The target was an HK97 gp10 family phage protein from Buttiauxella.

Target sequence: MNLKTSTDVLTELQQSQTDAIKVYVDQANEICTKYWSDWKVRNEREIRSSHGETQKWKVLGSYAPKIAIIGNGNKHTVEWNNYRPTAKNRPTLHMSTRVKPLKNGDYGVSCFPKHAEWEWEMISEAEEKLKPLRETMELLHKQSIEVGRLIRKTQKA

Starting nanobody sequence: QVQLVETGGGLVQPGGSLKLSCAASGSIASMLLLGWYRQAPGKQRELVATMGPANNTLSEDSVKGRFTISRDNAKNTVYLQMNSLKPEDTAVYYCNAVGDDDEGTNYWGQGTQVTVSS

Predicted structure:
């Protein structure tokens, strides 16, 4: 016989949402890891084949995705970062800058200025897989907040 | 304009180690590529190790596992840690930096001699 209270049921729901977020974070991280591996191999190939000193910026990739934790450490997402050198006035402050998405939250080619000629295809292929994971993680996070509010209401009674 | 100055070269026995330093007069954090090249007598200059965006590194196969490129942005210094040195590593070692401009400006140091000999 299950003698669960309303608080117990909501707490289990919230735990299940937290567990699901971990699964999606793991899937996103797997995609990021593969992208980083392919990205490093491609850059190494371009460095070796170019030997040349001209226009390396056109052939070396500088964009890669990363799992990010925002807010007070409660929200996971996946962002794109630009690892191209920053302006001189910020050379040691950050190793990367966050890529700003379009207003609708999507990432289009215009979000990645000076990308390598080969890079946009890799970015767009990864983003096709990352976007639904990002959206699902955001939904679960919002739902977890609302469940938390309900738990607190049951505890006032 | 960035000036690069190498130090740390010298005479060392086979199996020994050296750490080369490359001091930059400007910010190395703004460079697209940082690298070390070497030139042995009668040979063309060759890539030894390089570091690119996100600190992605590459080493020539003959030095892989033995040589490590690193950097210290606060000191504007690039390093080459060389372990298990062999007579074949004898060369003048040059520090290199490639700017992130449309011309792809290359900066070179004057070089430091490394001699591996009994």
């Amino acid at each position: 016989m299950n003698l669960k209270t309303s608080t117990d049921v909501l707490t289990e729901l919230q735990q299940s949402q937290t567990d699901a977020i971990k699964v999606y974070v793991d899937q996103a991280n797997e995609i990021c890891t593969k992208y980083w591996s392919d990205w490093k191999v491609r850059n190494e190939r371009e460095i070796r084949s170019s030997h040349g000193e001209t226009q390396k910026w056109k052939v070396l990739g500088s964009y890669a995705p990363k799992i990010a934790i925002i807010g007070n450490g409660n929200k996971h997402t996946v962002e794109w970062n630009n690892y191209r050198p920053t302006a001189k006035n910020r050379p040691t402050l950050h190793m990367s800058t966050r890529v700003k998405p379009l207003k609708n939250g999507d990432y289009g080619v215009s979000c990645f200025p000076k990308h390598a000629e080969w890079e946009w295809e890799m970015i767009s292929e990864a983003e096709e897989k990352l976007k639904p994971l990002r959206e699902t993680m955001e939904l679960l996070h919002k739902q977890s907040i609302e469940v938390g509010r309900l738990i607190r209401k049951t505890q006032k009674a | 304009q960035v000036q690069l100055v190498e130090t740390g070269g010298g005479l060392v026995q086979p199996g020994g180690s050296l750490k080369l330093s490359c001091a930059a007069s400007g910010s190395i954090a703004s460079m697209l590529l940082l690298g070390w090249y070497r030139q042995a007598p009668g040979k063309q200059r060759e890539l030894v190790a390089t570091m690119g965006p996100a600190n992605n590194t590459l080493s020539e196969d003959s030095v892989k596992g033995r040589f490590t490129i690193s950097r210290d942005n606060a000191k504007n210094t690039v390093y080459l840690q060389m372990n298990s040195l062999k007579p074949e590593d004898t060369a003048v070692y040059y520090c290199n930096a490639v700017g992130d401009d449309d011309e792809g400006t290359n900066y070179w140091g004057q070089g430091t001699q490394v001699t591996v000999s009994s």

All structures and binding changes described here were predicted by computation rather than measured.

The first mutant carried methionine in place of Ala54, in the binder's CDR2 (numbered sequentially along each chain), and against the parent sequence it lost heavily on predicted affinity. Alanine had nestled against the target's Trp36, Trp39 and Tyr83, whereas the mutant could not be placed reliably. This aromatic cluster probably left too little room for a long side chain.

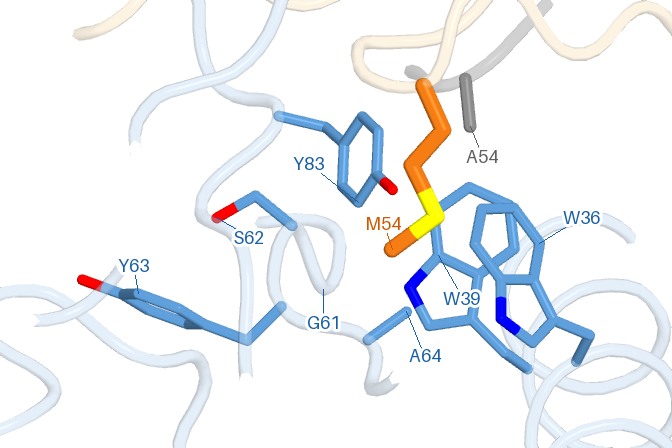
Methionine (orange) in place of binder Ala54 (gray), with target residues in blue, including Trp36, Trp39 and Tyr83. Here and below, any dashes link polar atoms that lie close in one sampled model; the description keeps to bonds found in a majority of the models.

For asparagine in place of Asp100, in CDR3, the prediction was of greatly weakened binding relative to the parent sequence. The aspartate had formed a salt bridge with target Arg84 and rested against Pro85, and no dependable complex emerged without it. Because asparagine is similar in size but neutral, the lost charge was the likely cause.

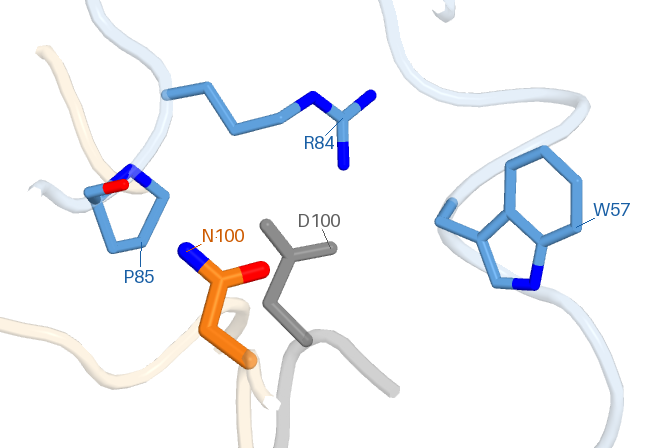
Asparagine in place of Asp100, overlaid on the parent's pose, with target Trp57, Arg84 and Pro85.

A mutant with glycine in place of Leu58, in CDR2, was expected to come out far behind the parent sequence. Leucine had lain across Glu44, Ile47 and Arg48 on a helical stretch of the target. Glycine offers no side chain to cover that surface and also loosens the backbone, either of which might explain why the mutant found no convincing binding mode.

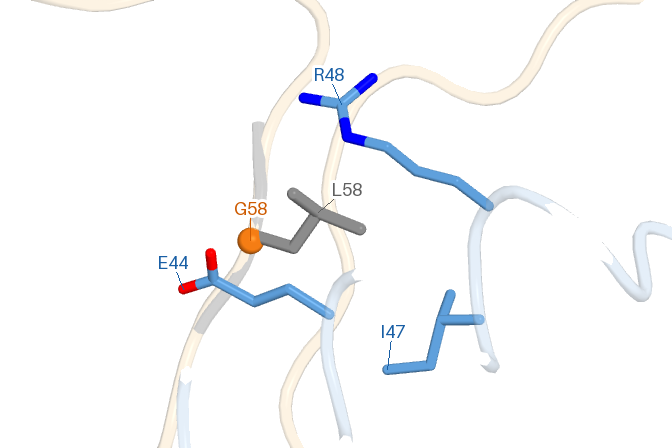
Glycine in place of Leu58, overlaid on the parent's pose, with target Glu44, Ile47 and Arg48.

For the binder carrying tryptophan in place of Ala29, in CDR1, predicted association was favored over that of the parent sequence. Alanine had only grazed target Pro85 and Thr92, while the indole lay against the loop residues Asn89 and Pro91, and binder Asn73 also reached Pro91. The added packing apparently outweighed the loss of binder Leu33's contact with target Lys56 and of the backbone hydrogen bonds from binder Asp101 and Asp102 to target Trp57. This mutant became the parent sequence.

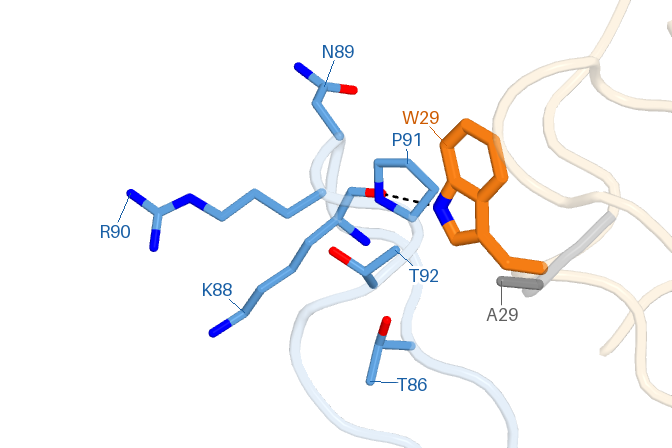
Tryptophan in place of Ala29, with target residues including Lys88, Asn89, Arg90 and Pro91.

Modeling suggested that, with threonine in place of Ala54, the binder lost much of the new parent's affinity. Alanine's contacts were now with target Trp36 and Tyr83, and the mutant had no reliable placement. Threonine is branched and polar, while methionine is flexible and nonpolar, so their shared excess of bulk over alanine was the simplest explanation for both results.

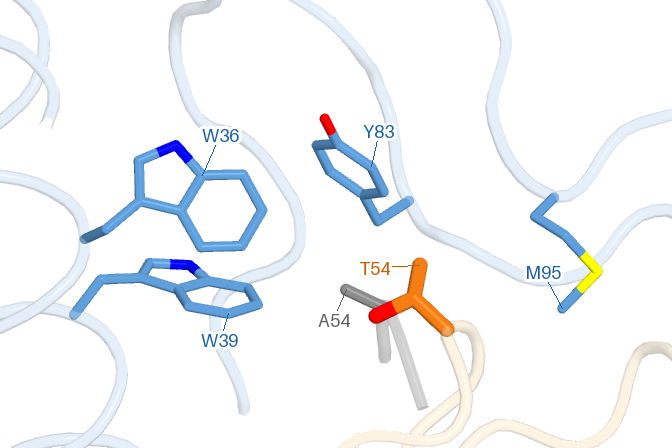
Threonine in place of Ala54, overlaid on the parent's pose, with target Trp36, Trp39, Tyr83 and Met95.

Against the parent sequence, the mutant with serine in place of Thr50, in CDR2, roughly tied on predicted affinity. Removing the methyl group reduced the packing against target Ile47 to a glancing touch, which suggested that this contact contributed little. Threonine was retained.

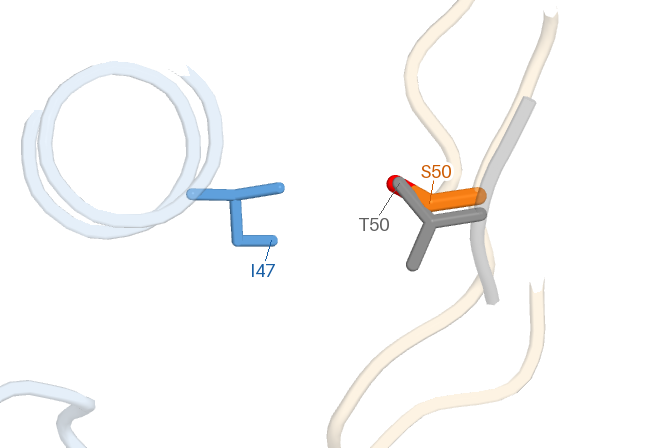
Serine in place of Thr50, with target Ile47.

With histidine in place of Gly104, in CDR3, binding was computed to be far weaker than for the parent sequence. Glycine had only brushed the target loop at Thr54 and Gln55, yet the mutant gave no trustworthy complex. Such faint contacts did not explain the loss, although the ring may have crowded the target or altered the shape of CDR3.

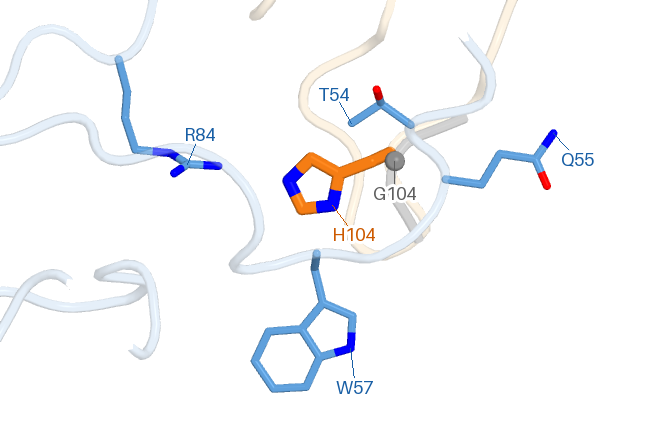
Histidine in place of Gly104, overlaid on the parent's pose, with target Thr54, Gln55, Trp57 and Arg84.

Tryptophan in place of Asp102, also in CDR3, was predicted to leave the binder far behind the parent sequence. The aspartate had made only marginal contact with target Trp57, and the mutant could not be positioned with any certainty. Added bulk or lost charge may have been responsible, but the contacts could not distinguish between them.

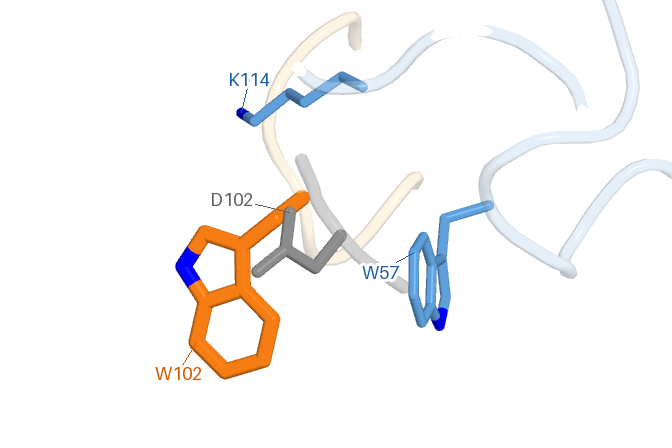
Tryptophan in place of Asp102, overlaid on the parent's pose, with target Trp57 and Lys114.

For the binder carrying methionine in place of Asn56, in CDR2, modeled association was more favorable than for the parent sequence. Asparagine had touched only target Lys40, whereas methionine kept that contact and extended to Trp39 and Asn43. A flexible, nonpolar chain plausibly suited the indole and the lysine's hydrocarbon stem better than a short amide did. The replacement was carried forward alongside Trp29.

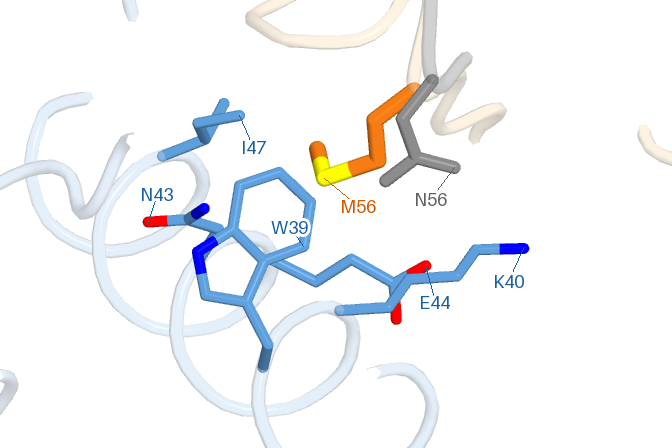
Methionine in place of Asn56, with target residues including Trp39, Lys40 and Asn43.

Modeling suggested that, with tyrosine in place of Gly52, in CDR2, the binder gained affinity over the parent sequence. Glycine had made no persistent contact, but tyrosine lay along target Trp39, Asn43, Glu44 and Ile47 and hydrogen-bonded to Glu44. It appeared to fill vacant space on the helix while supplying a donor to the carboxylate. Elsewhere, binder Asp102 gained packing against target Trp57, while binder Met56 and Asp100 lost theirs against Asn43 and Pro85, respectively. Tyr52 joined the parent sequence.

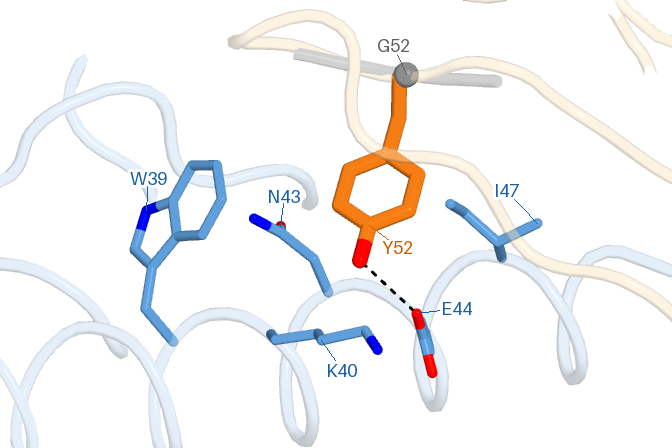
Tyrosine in place of Gly52, with target Trp39, Lys40, Asn43, Glu44 and Ile47.

Against this parent, the mutant with isoleucine in place of Leu32, in CDR1, was about even on predicted affinity. The side chain exchanged target Leu60 for Arg84 and Pro85. Binder Trp29 lost a hydrogen bond to the backbone of target Lys88, and binder Met56 and Asp102 lost their packing against Lys40 and Trp57, respectively. Gains and losses seemed to cancel, and leucine was kept.

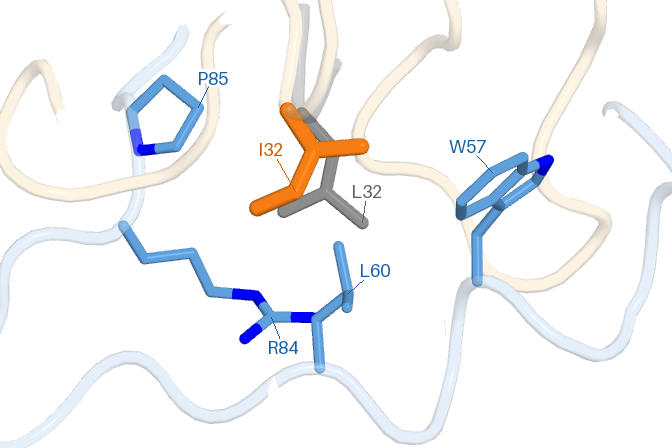
Isoleucine in place of Leu32, with target Trp57, Leu60, Arg84 and Pro85.

For arginine in place of Pro53, in CDR2, the prediction was of weaker binding than for the parent sequence. Arginine preserved proline's contacts with target Trp39 and Tyr83, reached Ser62 and Arg84, and hydrogen-bonded to Ser62 and the Gly61 backbone. Binder Tyr37 and Ala54 also gained contacts with target His51 and Trp39, respectively. However, the new positive charge lay close to that of Arg84, binder Tyr52 lost its packing against Trp39, and Trp29 lost its bond to target Lys88. Repulsion and these losses, perhaps with the removal of proline's rigidity, probably outweighed the gains. Proline stayed.

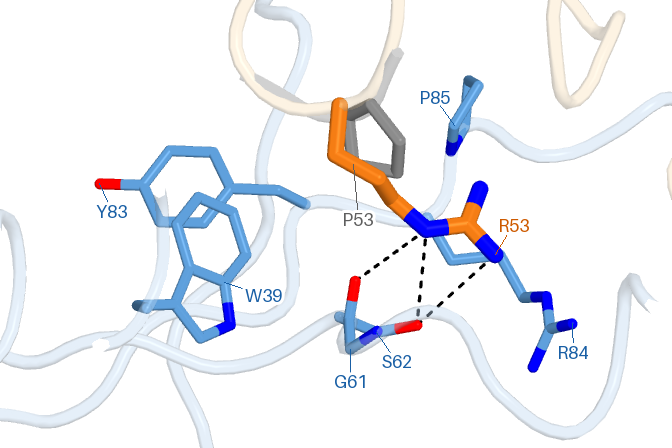
Arginine in place of Pro53, with target residues including Trp39, Gly61, Ser62, Tyr83 and Arg84.

A mutant with isoleucine in place of Thr50 was expected to come out about level with the parent sequence. Both side chains rested against target Ile47, although binder Asp102 lost its packing against target Trp57. Together with the serine result, this implied that neither the hydroxyl nor extra nonpolar bulk mattered much here. The replacement was not adopted.

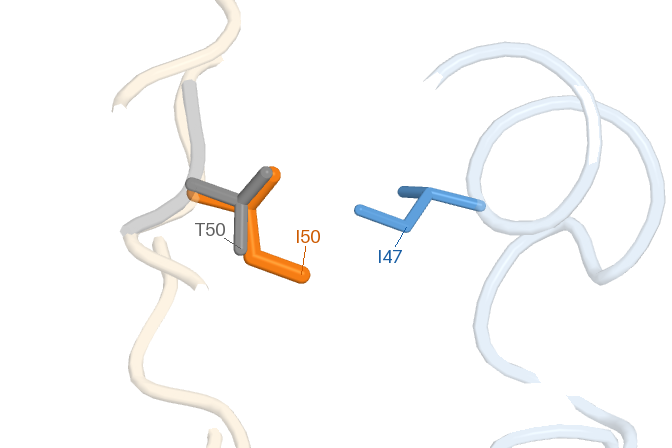
Isoleucine in place of Thr50, with target Ile47.

For the binder carrying threonine in place of Ser59, in CDR2, predicted association was on par with that of the parent sequence. Either residue merely skimmed target Arg48, so the extra methyl group presumably had little to engage. Serine remained.

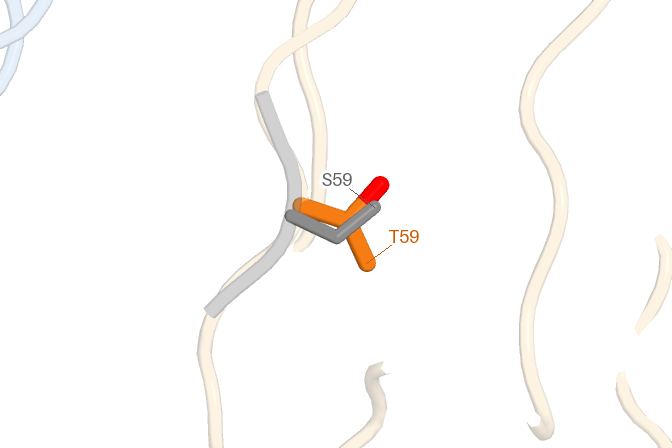
Threonine in place of Ser59, with no target residue near enough to be drawn.

Modeling suggested that, with serine in place of Asn106, in CDR3, the binder retained roughly the parent's affinity. Asparagine had lightly touched target Gly52 and Glu53, whereas serine hydrogen-bonded to the backbone of that glycine. Binder Tyr37 met target His51 and binder Arg45 formed a salt bridge with Glu53, but Trp29 lost its bond to target Lys88. That loss, and the cost of removing water from polar groups, may have offset the additions. The parent was kept.

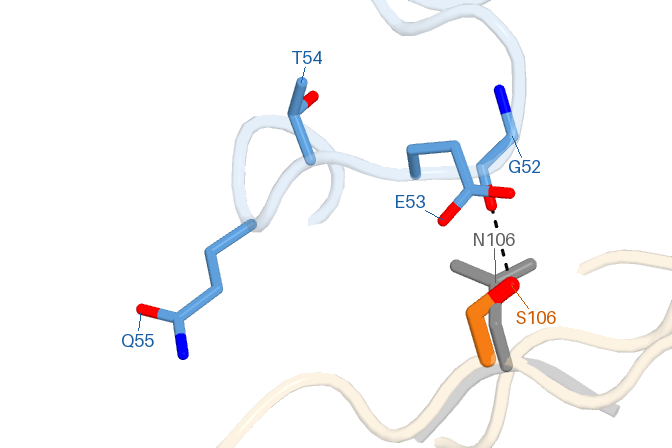
Serine in place of Asn106, with target Gly52, Glu53, Thr54 and Gln55.

The best design overall combined tryptophan in place of Ala29, tyrosine in place of Gly52 and methionine in place of Asn56. It was predicted to bind far better than the starting nanobody, and its interface was modeled with confidence.

Final sequence: QVQLVETGGGLVQPGGSLKLSCAASGSIWSMLLLGWYRQAPGKQRELVATMYPANMTLSEDSVKGRFTISRDNAKNTVYLQMNSLKPEDTAVYYCNAVGDDDEGTNYWGQGTQVTVSS

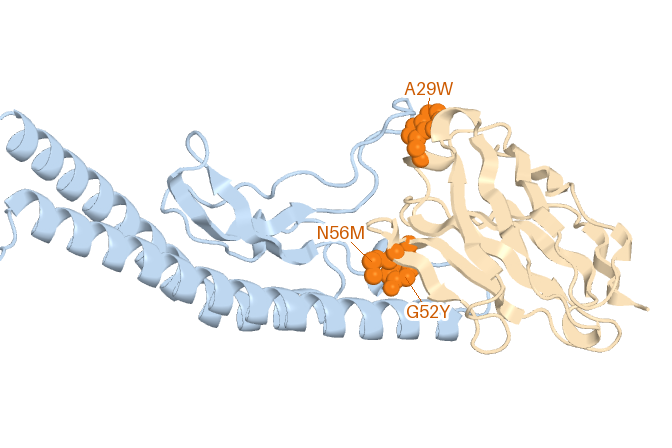
The final complex, with the target in pale blue, the binder in pale orange and the side chains of binder Trp29, Tyr52 and Met56 as orange spheres.

Taken together, the predictions favored a binder whose CDR2 covered the target's helical surface from Trp39 to Arg48, with a hydrogen-bonding aromatic residue at position 52, a flexible nonpolar one at 56 and leucine at 58. Against the target's aromatic cluster they preferred the compact Pro53 and Ala54. In CDR1 they favored a large aromatic residue at 29, where the final tryptophan lay against target Asn89, Arg90 and Pro91 and hydrogen-bonded to the backbones of Ala87, Lys88 and Arg90. In CDR3 they favored a negative charge at 100, opposite target Arg84.

Modest replacements at binder positions 32, 50, 59 and 106 made little predicted difference. The changes to avoid, according to the predictions, were enlarging Ala54, stripping the side chain from Leu58, neutralizing Asp100, introducing bulky rings at 102 or 104, and placing a positive charge at 53 beside target Arg84, even when it brought new contacts.